Tuning an antibody against Variovorax glutathione peroxidase

The target is glutathione peroxidase from Variovorax, possibly a single domain of it: MTEETTRPPLPDHLSTDARSPHHVAAVFEFPIGIRFNGKERLDVEEYCISEGWIKVPAGKAVDRKGYPLLLKLKGTVEAYYR

The starting antibody Fv follows, numbered sequentially along each chain, with H: marking heavy-chain residues, L: light-chain residues and no prefix the target's: VH: QVQLQESGPGLVKPSETLSLTCTVSGFSSDDYLIHWVRQAPGKGLEWLGVIYHDESTTYNTPFTSRLTISVDTSKNQFSLKLSSVTAADTAVYYCARSGYSQFAHWGQGTLVTVSS VL: EIVLTQSPDFQSVTPKEKVTITCRASQSVSNRLHWYQQKPDQSPKLLIKHAADLQSGIPSRFSGSGSGTDFTLTINSLEAEDAATYYCQQGFTGTRTFGQGTKLEIK

Predicted structure:
């Protein structure tokens, strides 16, 4: 195992939001891909594989701190390193 | 340690095709997410496009009709072709490997001058 | 298209001062805002990723903050070697854009 190829396993539940307890900074050193119902998505802010959902921006809408408002979509989630 | 090196002709005539190669080494994964970025002299950075491991591409909108990014995975070589060049395409051209969406690894850049 | 506007375009600063550079996005980029340093004739160097995460090997005097549309790069005690041009970059969804740059010089 070399240091530049040591990618941590992608967790069951992952958030891009550093305030979330599900944020794992080390995985964001690498290009992460998400497929939802077999189709790649580029807009995923949070996922949970075991519960079967993703969260994606609700258009351009934001909360009062500027974070995207999110929609929860239920379905089959696959996470992988691109 | 990941290293990227751009190469190609330093001078290209107007209306011709600019063609560059990015050679990647120290990369022990099959995951090649390489972007091209350019910088005109004295100007800022301009993203051109990306090629994914499946060889699909996304290009910056102004370049969709002129830009081709491709890969030869047997050689760890990425190519950029920009057709119908003008003086406005004179720039230093970089290849960069992205993490999630940031660029931690850049080539040294190569200057391409478009001149008759 | 997401446009990033940096402020200021240019700043002349004294060593040991605290320096603040801002980046405003035309629409939310969540936390996908990254900061780079570029010295003449060199490639850009990543400083801060995901708004606030310090890149490995970057001195702790650099920090980042913000989310959504308004982001800040801070150099807490400027050193002479920090004279450079600084860029923000967004990576929200599938495209990338850079701010116009902020040039810092040392008085």
């Amino acid at each position: 195992m070399t240091e530049e190829t040591t990618r941590p396993p992608l967790p069951d539940h992952l958030s891009t939001d550093a305030r979330s307890p599900h944020h794992v900074a080390a995985v964001f050193e690498f290009p992460i891909g998400i497929r939802f119902n077999g189709k790649e998505r580029l807009d995923v802010e949070e996922y949970c594989i075991s519960e079967g959902w993703i969260k994606v921006p609700a258009g351009k809408a934001v909360d009062r701190k500027g974070y995207p408002l999110l929609l929860k979509l239920k379905g089959t989630v696959e996470a992988y390193y691109r | 340690q990941v290293q990227l090196q751009e190469s190609g002709p330093g001078l290209v005539k107007p209306s011709e095709t600019l063609s560059l190669t990015c050679t990647v080494s120290g990369f022990s994964s099959d995951d090649y997410l390489i972007h091209w970025v350019r910088q005109a002299p004295g100007k800022g950075l301009e993203w051109l496009g990306v090629i994914y491991h499946d060889e699909s591409t996304t290009y910056n909108t102004p370049f969709t009709s002129r830009l081709t990014i491709s890969v030869d995975t047997s050689k760890n070589q990425f190519s950029l072709k920009l057709s119908s060049v003008t003086a406005a395409d004179t720039a230093v051209y970089y290849c960069a490997r992205s993490g999630y969406s940031q660029f931690a690894h850049w080539g040294q850049g190569t200057l391409v001058t478009v001149s008759s | 298209e997401i446009v990033l506007t940096q402020s200021p375009d240019f700043q002349s600063v004294t060593p040991k001062e605290k320096v603040t550079i801002t980046c405003r996005a035309s629409q939310s980029v969540s936390n996908r805002l990254h900061w780079y340093q570029q010295k003449p004739d060199q490639s850009p160097k990543l400083l801060i990723k995901h708004a606030a995460d310090l890149q490995s090997g970057i001195p702790s005097r650099f920090s980042g903050s913000g989310s959504g549309t308004d982001f800040t790069l801070t150099i807490n005690s400027l050193e002479a070697e920090d004279a450079a041009t600084y860029y923000c970059q967004q990576g929200f969804t599938g495209t990338r854009t850079f701010g116009q740059g902020t040039k810092l010089e040392i008085k």

Every structure here, and every verdict on whether binding rises, falls or holds, is computed rather than measured.

Is binding impaired by H:Y32F with L:Q55L, two replacements at residues that have no steady contact with the target? Yes, it is predicted to be impaired, and the starting design remains the current lead. Neither new residue settles against the target, so the contacts do not explain the loss.

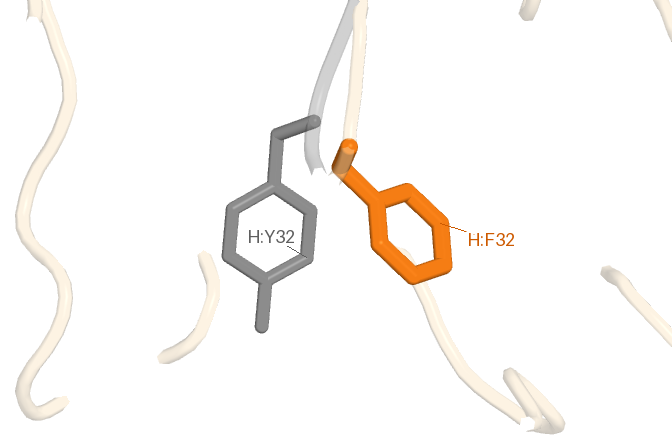
H:Y32F is shown with the old side chain gray and the new one orange; target residues, blue in other close-ups, are too distant to be drawn. Only one of the repeated predictions is pictured each time, with dashes for its possible hydrogen bonds; the description keeps to bonds found in a majority of the models.

H:D31 in CDR-H1 forms a salt bridge with target R7, and H:L33 rests against P31 and R82. With H:D31S and H:L33Y, does the antibody still hold on as well? Yes, and in the model even better, so this becomes the current lead. The serine lies against R7 and the tyrosine keeps both of leucine's partners. The salt bridge appears dispensable, though neither replacement can be credited alone.

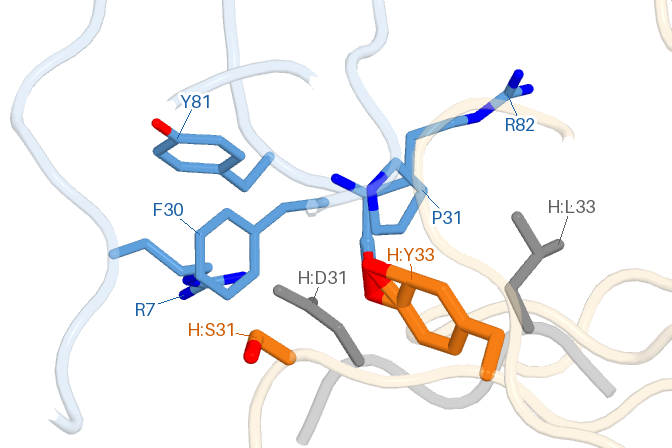
H:D31S and H:L33Y are shown with target R7, F30, P31, Y81 and R82.

L:G94 in CDR-L3 only grazes target L42. Would you class L:G94N as affinity-enhancing, affinity-reducing or neutral? Neutral, by prediction, and it is not carried forward. Asparagine makes fuller contact with L42 while L:T93 loses its contact with D43, so the two effects may cancel.

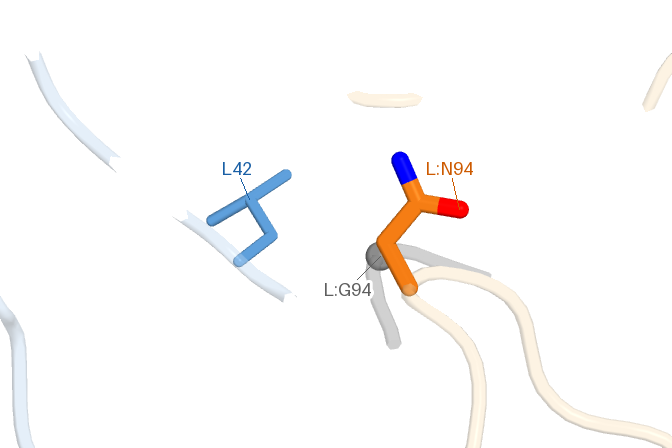
L:G94N is shown beside target L42.

H:G99 in CDR-H3 lightly brushes the target stretch from F28 to P31, as L:G94 does L42. Is H:G99E with L:G94V an upgrade? No, it is a large predicted downgrade, and the complex can no longer be modelled reliably. Glutamate might crowd that stretch or repel E29, but the valine could share the blame.

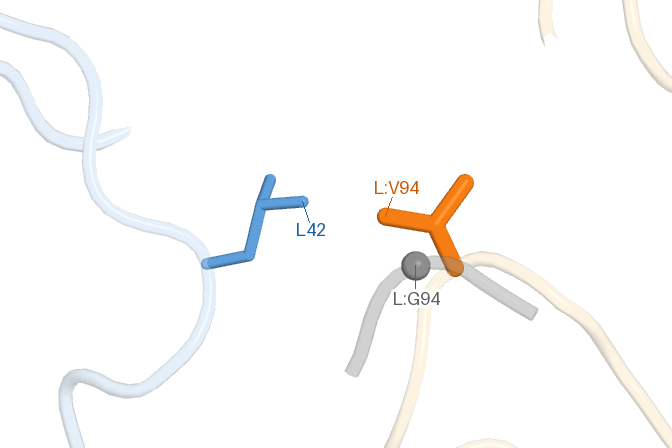
L:G94V is shown near target L42, with the variant laid onto the earlier design's pose.

L:F92 in CDR-L3 leans on target P68. Does L:F92N show enhanced affinity over the current lead? No, its computed affinity is diminished. Asparagine merely skims L42 and E45, and L:R32 stops packing against T16. Aromatic rings pair well with proline, and a small polar side chain probably cannot supply the same surface.

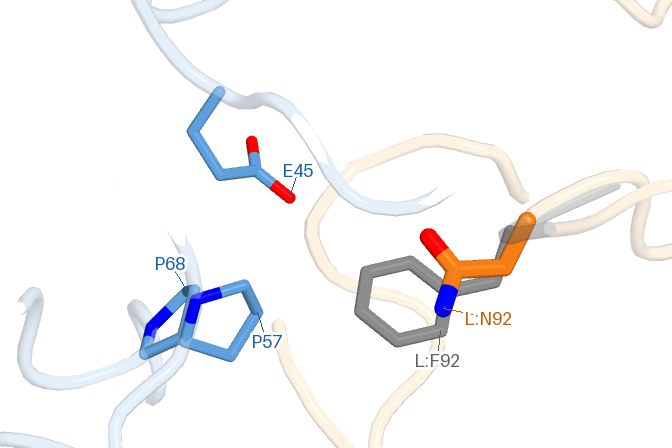
L:F92N is shown with target E45, P57 and P68.

H:Y100 in CDR-H3 nestles against target T16, F28 and I32 and makes backbone hydrogen bonds with F28 and F30, while L:S30 in CDR-L1 touches P68. Does a variant with H:Y100W and L:S30I hold on as well as before? No, it is predicted to hold on far less well. Tryptophan keeps the tyrosine's contacts, and isoleucine adds E45 and P57. Nearby, L:R32 trades T16 for the backbone of V44, L:F92 reaches P57 and L:T93 leaves D43. The added bulk may be displacing well-placed neighbours.

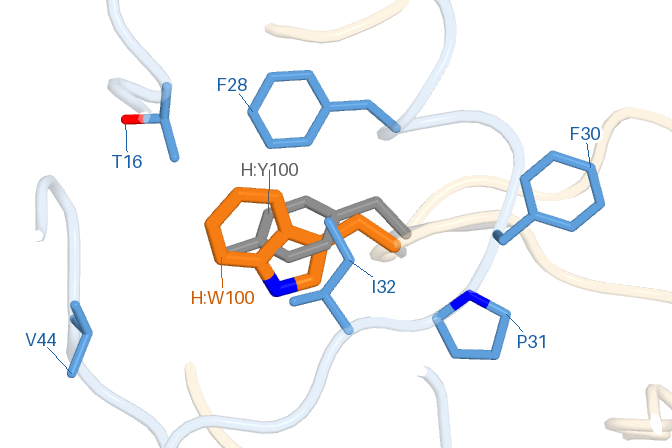
H:Y100W is shown among target T16, F28, F30, P31, I32 and V44.

In CDR-H1, H:F27 has no lasting target contact and H:S31 lies against R7. Is the pair H:F27I and H:S31H affinity-enhancing, affinity-reducing or neutral? It is computed to be neutral, and the current lead stays. Isoleucine remains out of contact, histidine just reaches R7 and R82, and L:T93 loses D43. This edge of the interface seems fairly tolerant.

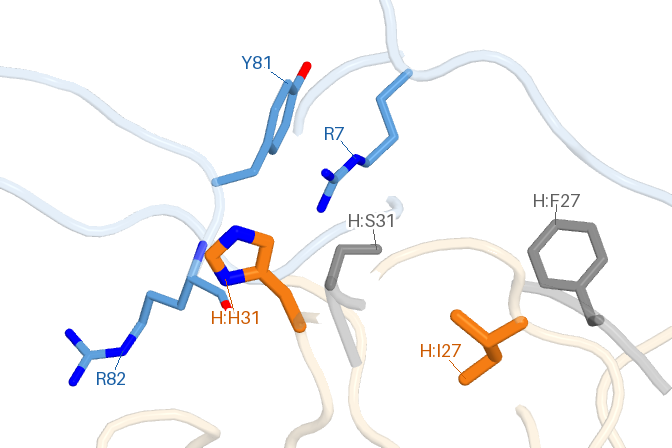
H:S31H and H:F27I are shown with target R7, Y81 and R82, with the old binder laid onto the new pose.

In the same loop, H:G26 makes no steady contact, while H:Y33 covers target P31 and R82. Is H:G26I with H:Y33N an upgrade? Yes, a predicted upgrade, and both replacements join the current lead. Isoleucine finds no stable partner on the target and asparagine keeps only P31, so the contacts do not account for the gain. A change in loop shape is one possibility.

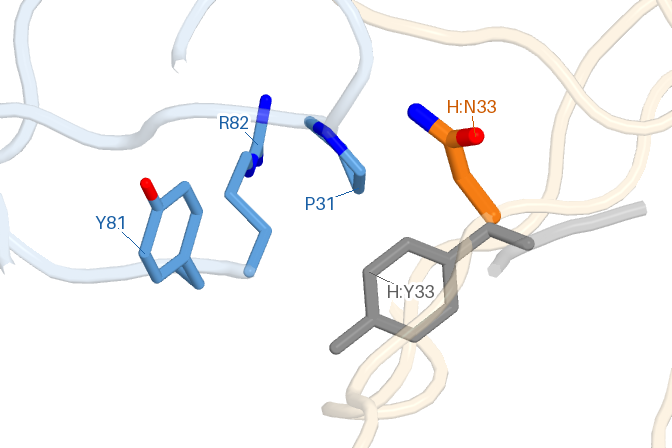
H:Y33N is shown with target P31, Y81 and R82.

H:S29 in CDR-H1 grazes target R7, and L:N31 in CDR-L1 hydrogen-bonds to the backbone of T16. Do H:S29L and L:N31S enhance affinity over the current lead? No, predicted affinity is greatly diminished. Neither new residue holds a target contact, and the links from L:S28 to G66 and L:S30 to P68 go, as does the hydrogen bond from L:R32 to T16. New hydrogen bonds to the backbones of L42 and V44 do not compensate. Serine may be too short to reach T16, although this step does not isolate it.

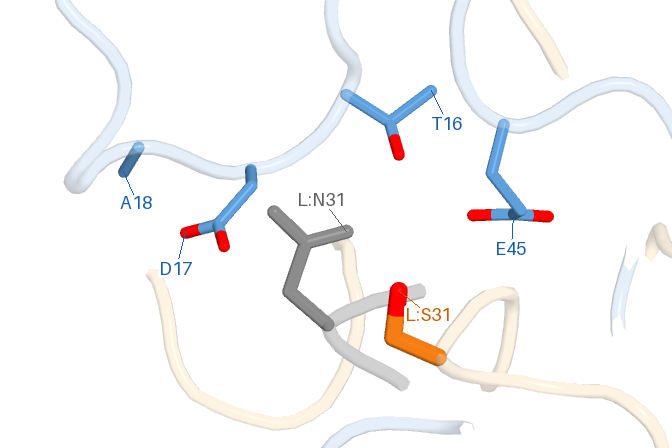
L:N31S is shown with target T16, D17, A18 and E45.

H:Y52 in CDR-H2 packs against target R82. Is binding impaired by H:Y52Q? Yes, in the model it is severely impaired. Glutamine hydrogen-bonds to R82, and H:H53 gains a bond to that residue's backbone. The likely lesson is that a broad aromatic surface against this arginine is worth more than polar bonds that must compete with water.

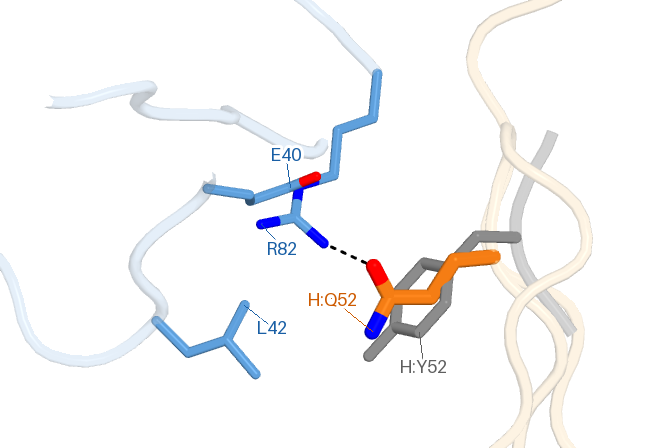
H:Y52Q is shown with target E40, L42 and R82.

H:Y32 now sits at the fringe of target P31 and R82, and the framework residue L:K49 lies against E29 in a salt bridge. With H:Y32R and L:K49H, does the antibody hold on as well as before? No, it is expected to hold on much less well, and no dependable binding pose emerges. Histidine, mostly uncharged at neutral pH, probably gives up the salt bridge, while the new arginine might repel R82.

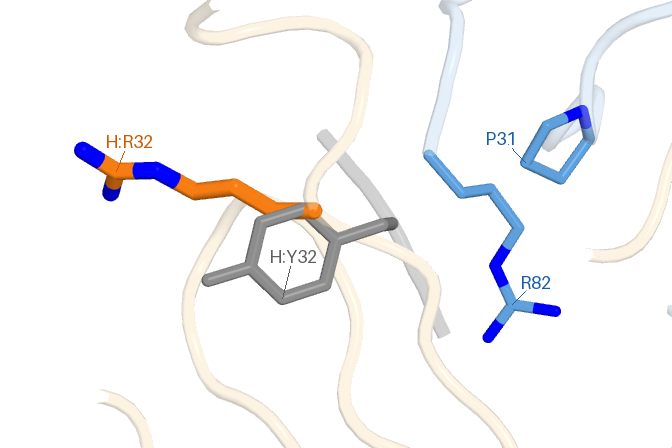
H:Y32R is shown with target P31 and R82.

L:G94 still makes only glancing contact with target L42. How would you classify L:G94I, as affinity-enhancing, affinity-reducing or neutral? The prediction is affinity-reducing, even though isoleucine does pack against L42. Since asparagine is tolerated here, the loop may need a backbone shape that glycine and asparagine adopt more easily than beta-branched isoleucine or valine.

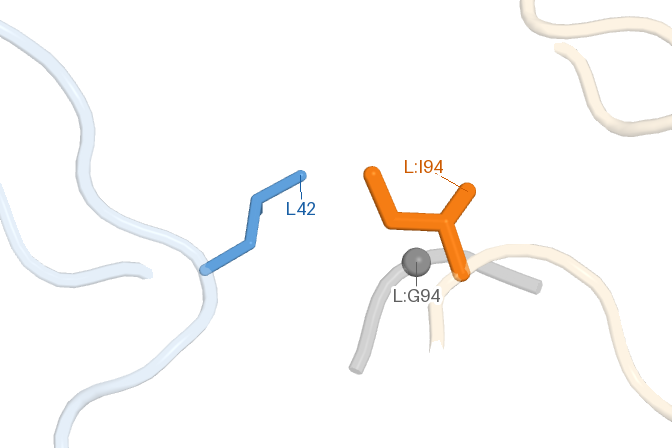
L:G94I is shown beside target L42.

H:Y52 rests on target R82, and H:Q102 in CDR-H3 hydrogen-bonds to the backbone of F28. Is H:Y52G with H:Q102Y an upgrade? No, it is a steep computed downgrade, with no trustworthy placement on the target. Losing the ring at H:Y52 is already costly in the glutamine variant and may suffice here, so the effect of H:Q102Y remains unknown.

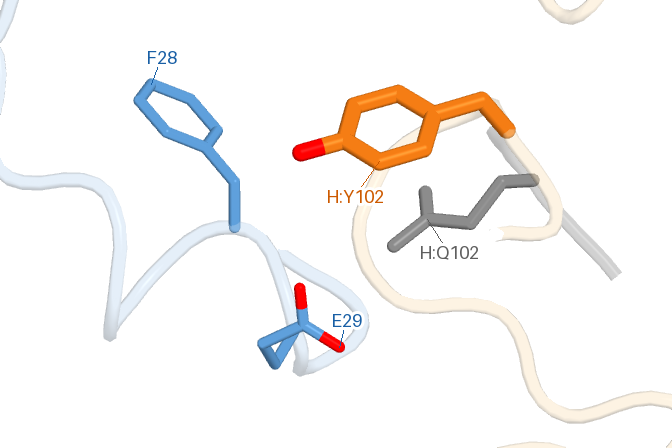
H:Q102Y is shown with target F28 and E29.

L:S30 sits against target P68. Does L:S30I on its own show enhanced affinity over the current lead? No, modelled affinity is sharply diminished. Isoleucine touches E45 as well as P68, but L:S28 loses its bond to G66 and L:R32 its packing against T16. Relief of a like-charge approach between L:D53 and E29 does not rescue it. A bulky nonpolar group beside charged E45 probably unsettles the loop, which also means the earlier paired loss cannot be pinned on H:Y100W.

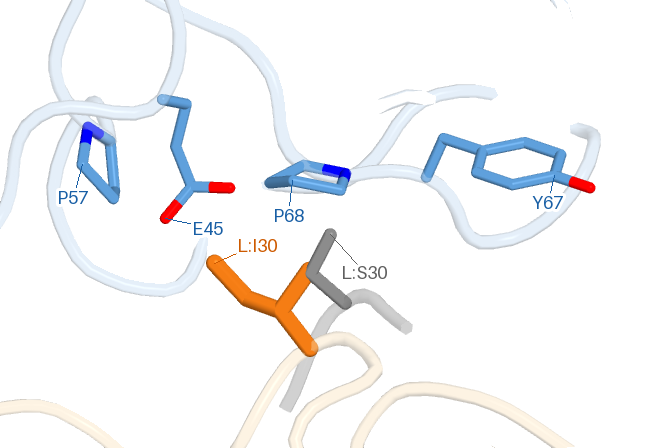
L:S30I is shown with target E45, P57, Y67 and P68.

Is binding impaired by L:K49N, which replaces only the framework lysine that packs and pairs its charge with target E29? Yes, predicted binding is badly impaired, and the model finds no convincing arrangement of the complex. Asparagine is short and uncharged, which suggests that E29 needs a long, positive partner.

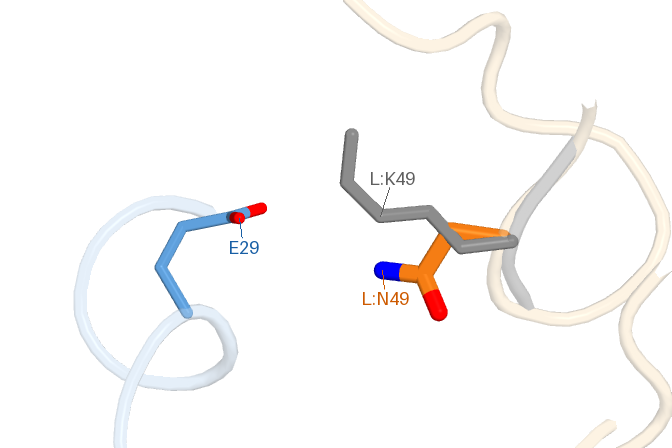
L:K49N is shown near target E29, with the variant laid onto the earlier design's pose.

L:S28 in CDR-L1 hydrogen-bonds to the backbone of target G66. Does the L:S28L variant still hold on as well? Yes, and by prediction even better, so it becomes the current lead. Leucine settles against P57 and P68, and L:T93 meets L42. The framework takes over G66, with L:S67 shifting its hydrogen bond there from K65 and L:G68 adding a backbone bond. Covering the prolines and engaging the framework plausibly outweigh the accompanying loss of contact between L:R32 and T16.

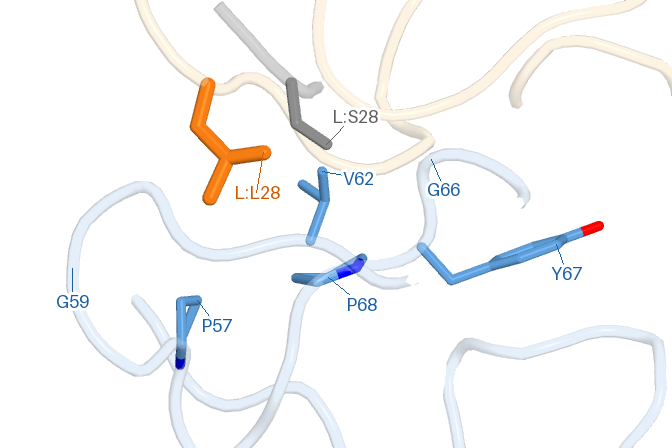
L:S28L is shown with target P57, G59, V62, G66, Y67 and P68.

H:N33 lies against target P31, and L:H50 in CDR-L2 just brushes F28. Is H:N33L with L:H50I affinity-enhancing, affinity-reducing or neutral? It is computed to be strongly affinity-reducing. Leucine keeps P31, isoleucine presses on F28, and L:R32 and L:F92 pick up V44 and D43 respectively. However, L:L28 leaves P68 and the framework bonds to G66 vanish. The light chain may have shifted, though either replacement could be responsible.

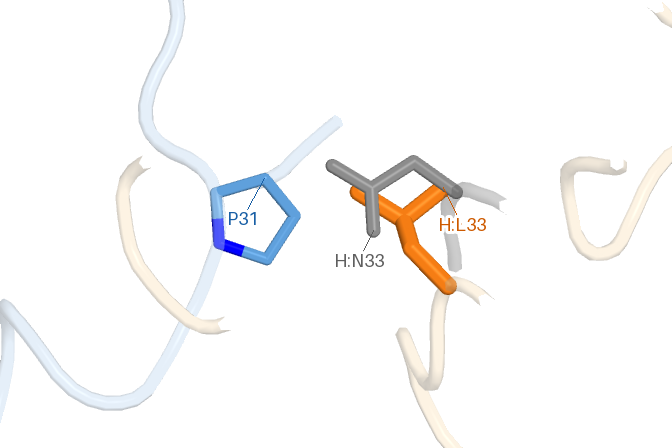
H:N33L is shown beside target P31.

H:N33 touches target P31, while H:Y100 fits against T16, F28 and I32 and pairs its backbone with F28 and F30. Do H:N33Y and H:Y100I enhance affinity over the current lead? No, expected affinity is greatly diminished, and the binding geometry becomes uncertain. Because an earlier lead accommodates H:Y33, losing the ring of H:Y100 is the likelier cause, though it is not tested alone.

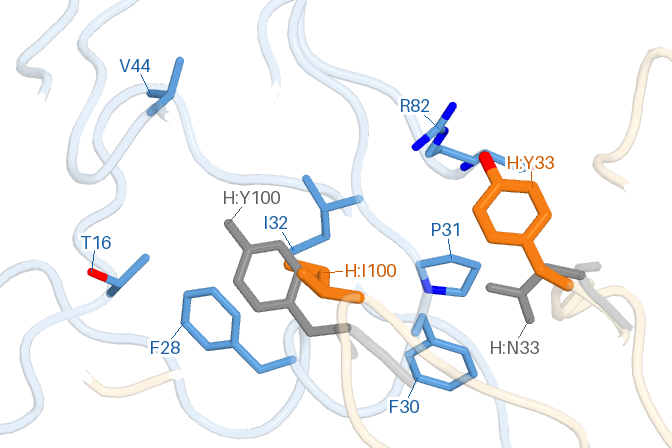
H:Y100I and H:N33Y are shown with target T16, F28, P31, I32 and R82, with the variant laid onto the earlier design's pose.

The best design overall carries H:G26I, H:D31S, H:L33N and L:S28L relative to the start. It is predicted to bind far better, through a confidently modelled interface, and has this sequence: VH: QVQLQESGPGLVKPSETLSLTCTVSIFSSDSYNIHWVRQAPGKGLEWLGVIYHDESTTYNTPFTSRLTISVDTSKNQFSLKLSSVTAADTAVYYCARSGYSQFAHWGQGTLVTVSS VL: EIVLTQSPDFQSVTPKEKVTITCRASQLVSNRLHWYQQKPDQSPKLLIKHAADLQSGIPSRFSGSGSGTDFTLTINSLEAEDAATYYCQQGFTGTRTFGQGTKLEIK

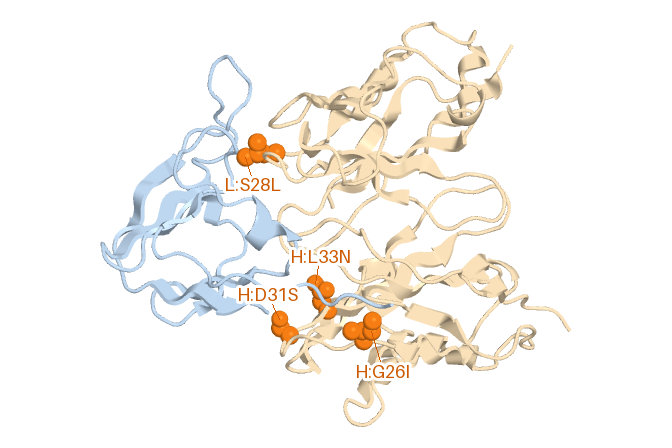
The whole final complex is shown with the target pale blue, the binder pale orange and the side chains that differ from the start as orange spheres.

What does this target want from a binder? On the heavy chain, the predictions favor aromatic rings at H:Y52, against target R82, and probably at H:Y100, against T16, F28 and I32, with H:Y100 and H:Q102 also bonding to the target's backbone. Small polar H:S31 and H:N33 suit R7 and P31, although the evidence for them, as for H:I26, comes only from paired replacements.

On the light chain, they favor positive L:K49 opposite target E29, nonpolar L:L28 over P57 and P68, aromatic L:F92 and small L:S30 beside E45. The best design also keeps the salt bridge from L:R32 to E45 and the hydrogen bond from L:N31 to T16, while L:S67 and L:G68 hold G66. The predictions argue against removing the charge of L:K49, trading the rings of H:Y52 or L:F92 for amides, and putting bulky beta-branched side chains at L:S30 or L:G94, even where they add contact.